The target was molybdopterin oxidoreductase.

Target sequence: MKETKTLTCVACPKGCEVTVEFEGDEILNIDGHACPQGKTYAEEEIVAPTRILPTTVKVKNGALPLCPVKTTKQIPLEIIHDAMAIIGQKEVEAPIEIGQIIIENILDSGADIVATRDLPKKIEV

Starting nanobody, numbered sequentially rather than by an antibody scheme: QLQLVESGGGLVQAGGSMRLSCAASRNIYNYFVGWHRQAPGKQRELVAKIFRSYTKYADSVKGRFTISRDNTKNTVYLQMNSLKVEDTAVYYCAARFYNRRGEYWGQGTQVTVSS

Predicted starting complex, target first:
Amino acid sequence: MKETKTLTCVACPKGCEVTVEFEGDEILNIDGHACPQGKTYAEEEIVAPTRILPTTVKVKNGALPLCPVKTTKQIPLEIIHDAMAIIGQKEVEAPIEIGQIIIENILDSGADIVATRDLPKKIEV
Amino acid sequence: QLQLVESGGGLVQAGGSMRLSCAASRNIYNYFVGWHRQAPGKQRELVAKIFRSYTKYADSVKGRFTISRDNTKNTVYLQMNSLKVEDTAVYYCAARFYNRRGEYWGQGTQVTVSS
């Protein structure tokens, strides 16, 4: 349960060895840093990756067949593939406005999928 | 500090069903919670995990096991159907805050599937 990691800090030219003790989501101790950057670097070791997901959504009757979208906040990397599958099944009727919510609260993550550009209806000749 | 307590293990005949429970000491909405198992002489393996509406299953249990969550009880369930002798193991509950690497572990519950 309690974990200890020793890192070589690359945040400054000294390359200090920093030891981090942590348990779950709590830091218990940081030792060996020579500067504030070493402490910050060690604190990031317990961070698991999250990302903004930029992708596209299918558009019905649009000037383009796809509209760029993104998540409104970072989501865990682990759920990205499932989120992309859900977005890939979605089709949205044009016109689309920048900031329009395409999918609310995707995977119950707290993030919405929003359009990142305007996309008008196609022009029929 | 998150504490996890597993329950529901025991002896079951092959083809039978069993439900495991993992009760958490606090709200688990922001945690990935998963079931792992370790058979004698084998490495511990992920069986299933859940984070909000996201679920993932090991290939060996897809279609037979279902992970679910009751947020009002801070509890995660593993419904195990069509049990096989190969499912015999100690089952551990584990949890990780969604943006942190460290894990909390339960003590485990024994599941034994007899032929």
């Amino acid at each position: 349960m309690k974990e200890t990691k020793t890192l070589t800090c690359v945040a400054c030219p000294k390359g200090c060895e920093v030891t981090v003790e942590f348990e779950g989501d709590e830091i218990l101790n940081i030792d060996g840093h020579a500067c504030p950057q070493g402490k910050t670097y060690a604190e990031e070791e317990i961070v698991a990756p999250t990302r903004i997901l930029p992708t596209t959504v299918k558009v019905k009757n649009g000037a383009l067949p796809l509209c760029p979208v993104k998540t409104t906040k970072q989501i865990p990397l682990e759920i990205i593939h499932d989120a992309m599958a859900i977005i890939g099944q979605k089709e949205v009727e044009a016109p689309i406005e920048i900031g329009q919510i395409i999918i609310e609260n995707i995977l119950d993550s707290g993030a919405d999928i929003v359009a990142t550009r305007d996309l008008p209806k196609k022009i029929e000749v | 500090q998150l504490q996890l307590v597993e329950s529901g293990g025991g002896l079951v005949q092959a083809g039978g069903s069993m439900r495991l429970s993992c009760a958490a000491s606090r709200n688990i909405y922001n945690y990935f919670v998963g079931w792992h198992r370790q058979a004698p002489g084998k490495q511990r393996e992920l069986v299933a995990k859940i984070f909000r509406s996201y679920t993932k299953y090991a290939d060996s249990v897809k279609g037979r096991f279902t992970i679910s969550r009751d947020n009002t009880k801070n509890t995660v369930y593993l419904q195990m159907n069509s049990l096989k002798v190969e499912d015999t193991a100690v089952y551990y509950c584990a949890a990780r805050f969604y943006n942190r690497r460290g894990e909390y572990w339960g003590q485990g519950t024994q599941v034994t599937v007899s032929s």

All structures and changes in binding described here were computed, so they are plausible estimates and not measurements.

## Round 1: N99D

The substitution N99D, in CDR3, made predicted binding much weaker. The binder's Asn99 had formed a backbone-to-backbone hydrogen bond with target Ala48, whereas the variant could not be placed reliably. Aspartate resembles asparagine in size, so its charge was the likely problem on this acidic target. The starting design remained the template.

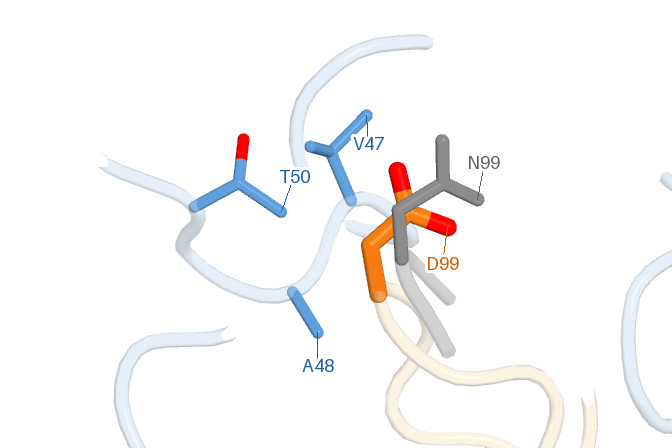
N99D overlaid on the template's pose, with the old side chain gray, the new one orange, and target Val47, Ala48 and Thr50 blue. In every panel, a dashed line is a polar contact in that particular model; the text counts only contacts that most of the models share.

## Round 2: N99K

With N99K, predicted binding was weaker. Lys99 kept the backbone hydrogen bond to target Ala48 and added nothing, so the contacts did not explain the decline. The template kept Asn99.

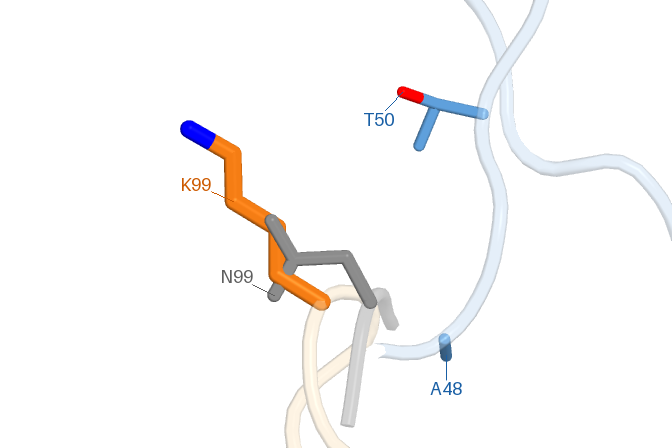
N99K beside target Ala48 and Thr50.

## Round 3: Y98L/N99Y/R100Y

Y98L/N99Y/R100Y weakened predicted binding and was discarded. In the template, Tyr98 lay against target Thr50 and Pro76, and Arg100 against target Asp25 and Ile46. The variant had no dependable pose, leaving it unclear which of the three changes mattered.

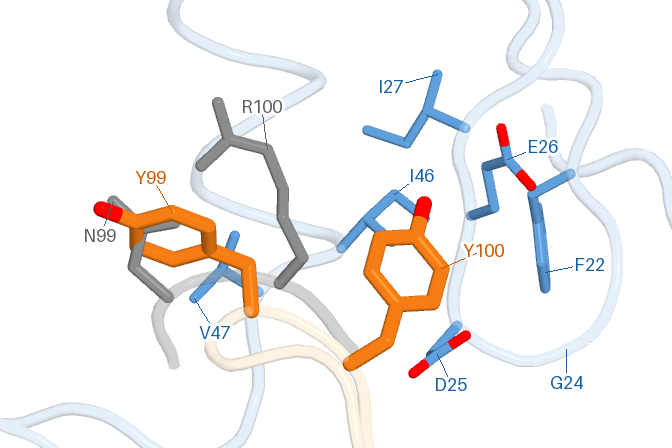
R100Y and N99Y near target Phe22, Asp25, Ile27 and Ile46.

## Round 4: Y98D/N99D/R101D

Predicted binding was far weaker after Y98D/N99D/R101D, and the template stood. Its Arg101 had hydrogen-bonded to the target backbone at Glu45, Ile46 and Val47. No trustworthy pose emerged, but adding three carboxylates while removing a positive charge plausibly set the loop against the target's acidic residues.

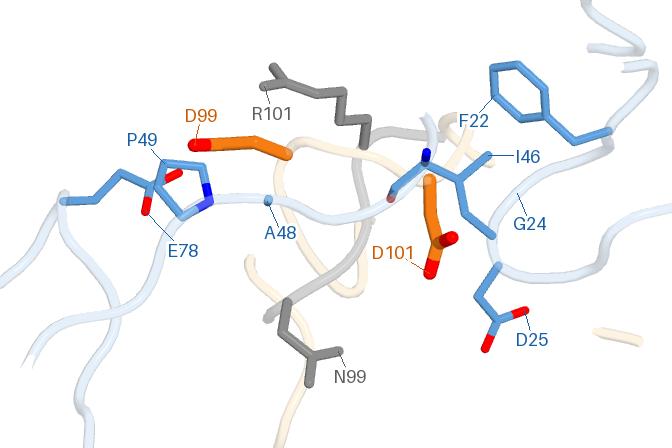
R101D and N99D on the template's pose, with target Asp25, Ile46, Ala48 and Glu78.

## Round 5: F32K/S53H/Y104E

F32K/S53H/Y104E gave much weaker predicted binding and was dropped. The binder's Phe32 had covered target Pro76, Glu78 and Ile79, Ser53 had met target Leu107, and Tyr104 had hydrogen-bonded to target Asp25. Lysine may have suited the largely nonpolar patch poorly, although the pose was uncertain and no substitution was tested separately.

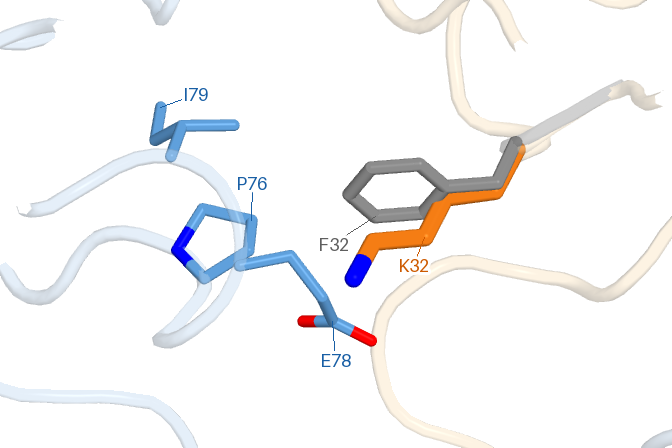
F32K on the template's pose, facing target Pro76, Glu78 and Ile79.

## Round 6: F51W/S53M/Y98W

Predicted binding became stronger with F51W/S53M/Y98W. In CDR2, Phe51 had touched only target Pro76, while the larger Trp51 also reached Ile79 and Ser109. Met53 preserved the backbone hydrogen bond to target Leu107 and added contact with Asp108. Trp98, like the tyrosine before it, rested on target Thr50 and Pro76.

Elsewhere, binder Gln1 met target Glu23, and binder Arg52 lost its hold on target Ser109. Broader packing probably accounted for the gain, though it could not be assigned to one residue. This variant became the template.

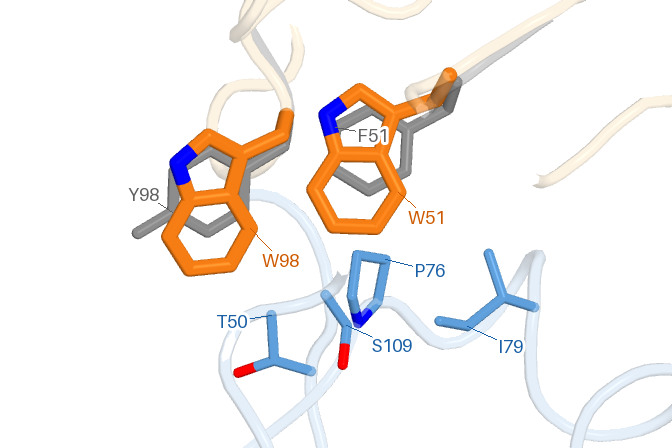
Y98W and F51W with target Thr50, Pro76, Ile79 and Ser109.

## Round 7: K49V/Y54N/F97L

K49V/Y54N/F97L left predicted binding far weaker and was not kept. Tyr54 had lain along the target helix at Glu78, Ile79 and Asp82, hydrogen-bonding to the Glu78 backbone. Lys49 had only grazed target Glu78, and Phe97 had contacted target Asp25. Losing the tyrosine ring was a plausible cause, but the variant's placement was too uncertain to tell.

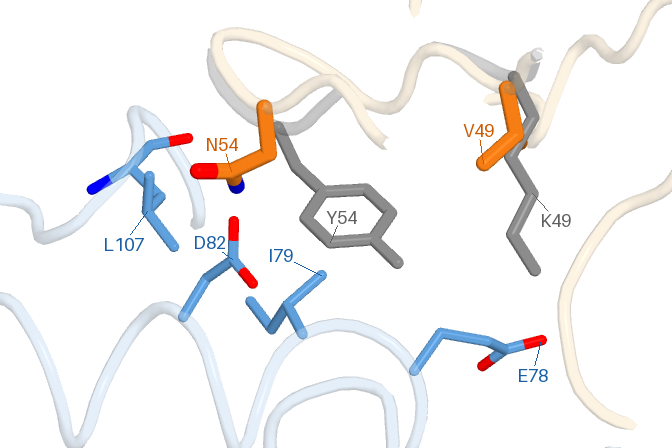
Y54N and K49V on the template's pose, near target Glu78, Ile79, Asp82 and Leu107.

## Round 8: Y31D

The single CDR1 substitution Y31D weakened predicted binding sharply. Tyr31 had merely brushed target Asp25, and Asp31 made no consistent contact, yet the whole binder shifted. Met53 lost its hydrogen bond and packing with target Leu107, and new hydrogen bonds to target Ser109 and Asp82 did not compensate. Tyr31 may have supported the binder's loops, or the new charge may have repelled target Asp25. The tyrosine stayed.

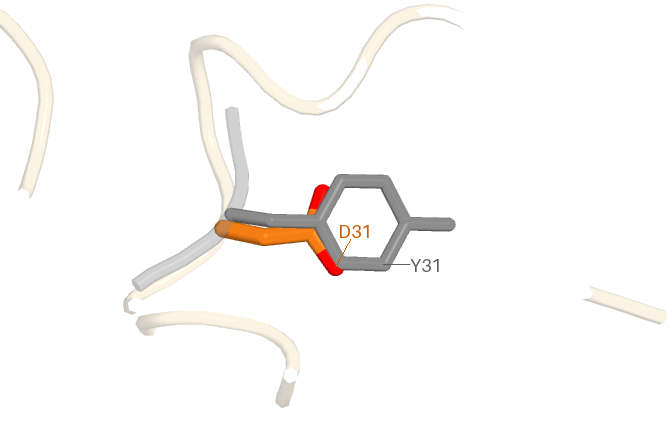
Y31D, with the template overlaid on the variant's pose and no target residue close enough to draw.

## Round 9: F32P

Much weaker predicted binding followed F32P, so Phe32 was retained. The substitution removed the ring that lay on target Pro76, Glu78 and Ile79, and no reliable pose remained. Proline also restricts the backbone and lacks an amide hydrogen, so both lost packing and local distortion could have contributed.

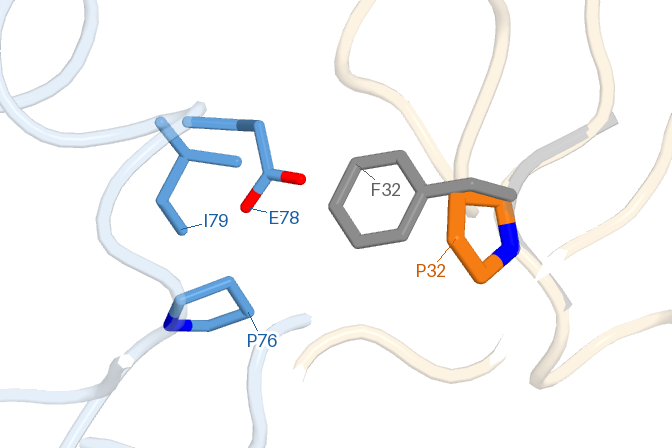
F32P on the template's pose, beside target Pro76, Glu78 and Ile79.

## Round 10: M53S/F97S/W98Y

For M53S/F97S/W98Y, predicted binding was far weaker, and the template was unchanged. Two substitutions restored starting residues, while the third removed the Phe97 ring from target Asp25. All three reduced side-chain size, which suggested lost packing, but the new contacts could not be established.

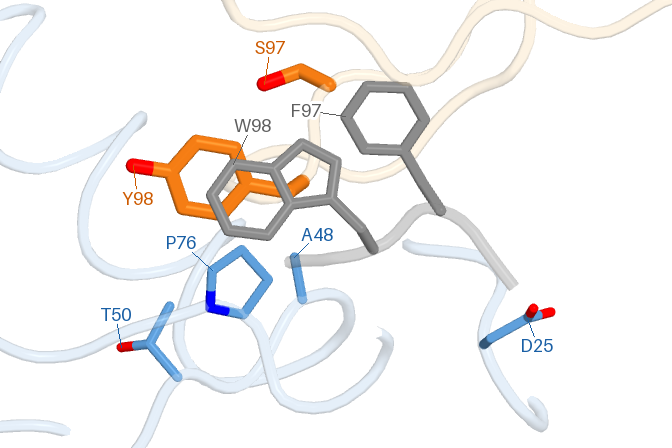
W98Y and F97S near target Asp25, Ala48, Thr50 and Pro76.

## Round 11: M53S/F97L/G102L

M53S/F97L/G102L produced weaker predicted binding and was set aside. Ser53 hydrogen-bonded to target Asp108 but lacked the links Met53 had made to target Leu107. Leu97 still touched target Asp25, and Leu102 leaned on target Phe22. Binder Lys49 gained a salt bridge to target Glu78, while Tyr54 lost its packing there. With gains and losses so mixed, no single cause stood out.

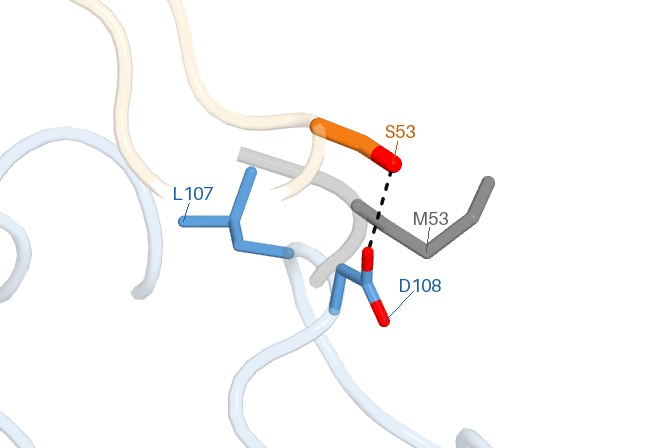
M53S beside target Leu107 and Asp108.

## Round 12: W51N/F97K/W98N

Predicted binding weakened greatly with W51N/F97K/W98N, which was rejected. Three aromatic residues, including both tryptophans on target Pro76, gave way to polar ones, and the binder had no convincing placement. The short asparagines probably could not cover the surface that the rings had buried.

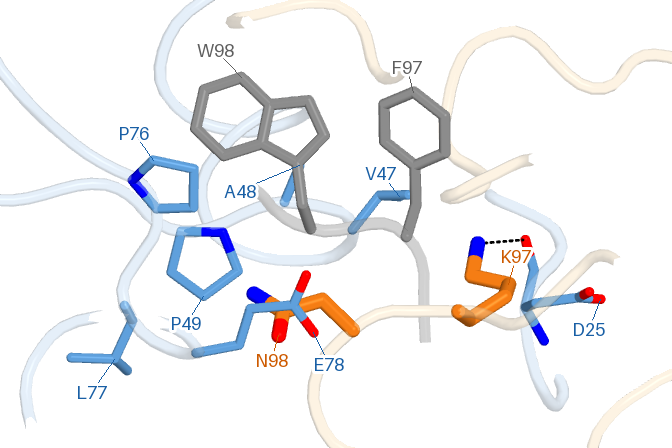
W98N and F97K near target Asp25, Ala48, Pro76 and Glu78.

## Round 13: F97L/N99K/Y104D

F97L/N99K/Y104D strengthened predicted binding and gave the next template. Lys99 kept the backbone bond to target Ala48 and now formed a salt bridge with Asp25. Phe97 and Tyr104 had both contacted that aspartate, whereas Leu97 and Asp104 had no persistent partners. Binder Arg100 also gained a salt bridge to target Glu3 and packing against Phe22.

N99K alone had been unfavorable in round 2. Removing the two rings may have opened the way to target Asp25, although the round 6 substitutions were also present this time.

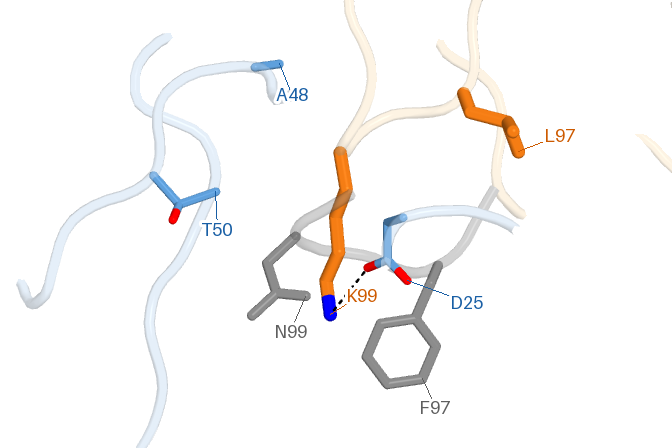
N99K and F97L with target Asp25, Ala48 and Thr50.

## Round 14: R100L

With R100L, predicted binding was stronger. Arg100 had paired with target Glu3, hydrogen-bonded to the backbone of Gly24 and Ile46, and touched Phe22 and Asp25. Leu100 instead settled against target Leu7, Val20 and Ile27, a hydrophobic cluster well suited to a branched aliphatic side chain.

Binder Lys99 lost its salt bridge, but Arg26 and Arg52 formed new ones with target Glu3 and Asp25, respectively. Burying nonpolar surface while other arginines took over the charge pairing probably explained the gain. Leu100 entered the template.

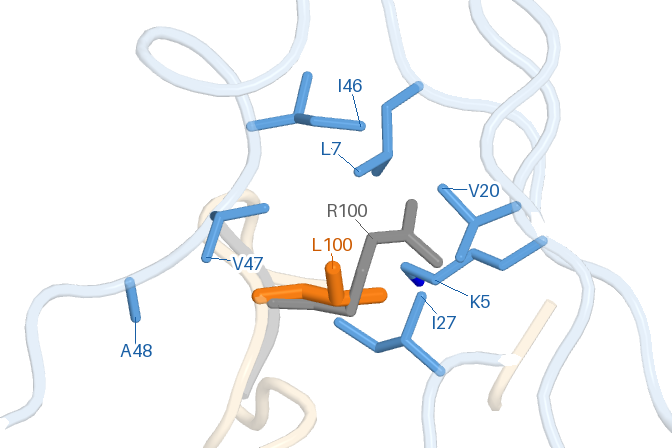
R100L, with the earlier binder overlaid on the new pose, among target Leu7, Val20, Ile27 and Ile46.

## Round 15: Y29K/R52N/L100W

Y29K/R52N/L100W made predicted binding far weaker and was not adopted. Lys29 lost the tyrosine's hydrogen bond and packing with target Asp108, and Asn52 lost the salt bridge to target Asp25. Trp100 spread across target residues including Phe22, Ile27, Ile46 and Val47 but missed Leu7 and Val20. It may have been too bulky for the leucine's site, though the other two changes could equally have been responsible.

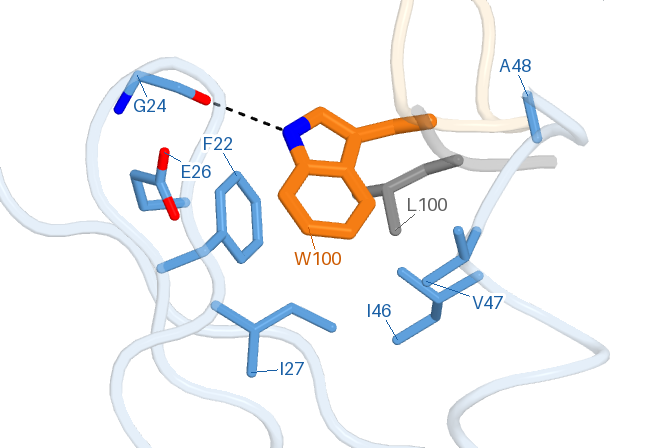
L100W among target Phe22, Glu26, Ile27, Ile46 and Val47.

## Round 16: Y29R/W98H/L100R

After Y29R/W98H/L100R, predicted binding was much weaker, and the template was retained. Arg29 formed a salt bridge with target Asp108, but His98 only skimmed target Pro76, where Trp98 had rested. Arg100 left the hydrophobic cluster for target Glu3, and the salt bridges of binder Arg26 and Arg52 disappeared. Undoing round 14 likely accounted for part of the loss.

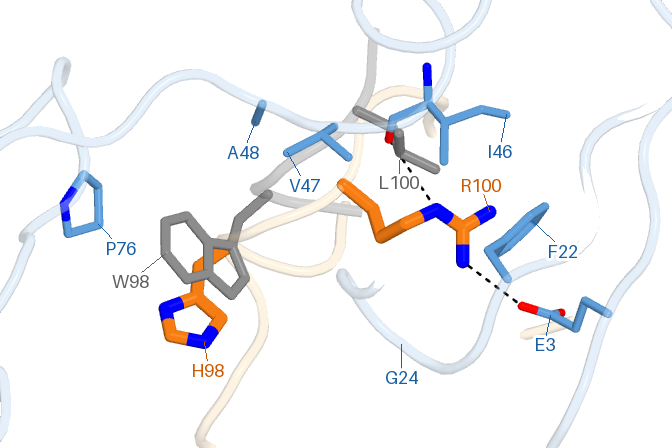
L100R and W98H with target Glu3, Phe22, Ile46, Ala48 and Pro76.

## What the predictions favored

The best design was the template from round 14, carrying F51W/S53M/F97L/Y98W/N99K/R100L/Y104D. Its predicted binding was much stronger than that of the starting nanobody, and its interface was modelled with confidence.

Final sequence: QLQLVESGGGLVQAGGSMRLSCAASRNIYNYFVGWHRQAPGKQRELVAKIWRMYTKYADSVKGRFTISRDNTKNTVYLQMNSLKVEDTAVYYCAARLWKLRGEDWGQGTQVTVSS

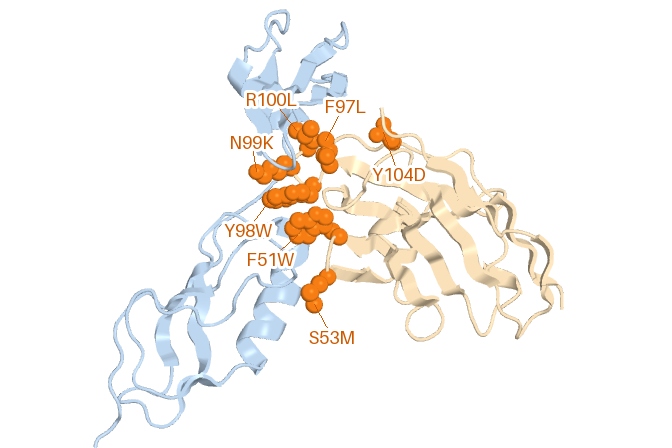
The final complex, with the target pale blue, the binder pale orange and the substituted side chains as orange spheres.

The predictions favored aromatic side chains at binder positions 32, 51, 54 and 98, gathered around target Pro76 and Ile79, and leucine at position 100 against target Leu7, Val20 and Ile27. Backbone hydrogen bonds joined binder Met53, Lys99 and Arg101 to target Leu107, Ala48 and Ile46. Basic residues answered the target's acids: binder Arg26 paired with Glu3, Arg52 with Asp25, and Lys49 and Arg96 with Glu78.

They disfavored proline at binder position 32, aspartate at 31 or 99, and combinations that replaced the central aromatic residues with smaller polar or charged ones. Charge depended on its setting: Lys99 was favored only alongside other substitutions, and Asp104 was accommodated, finishing in a salt bridge with target Lys5.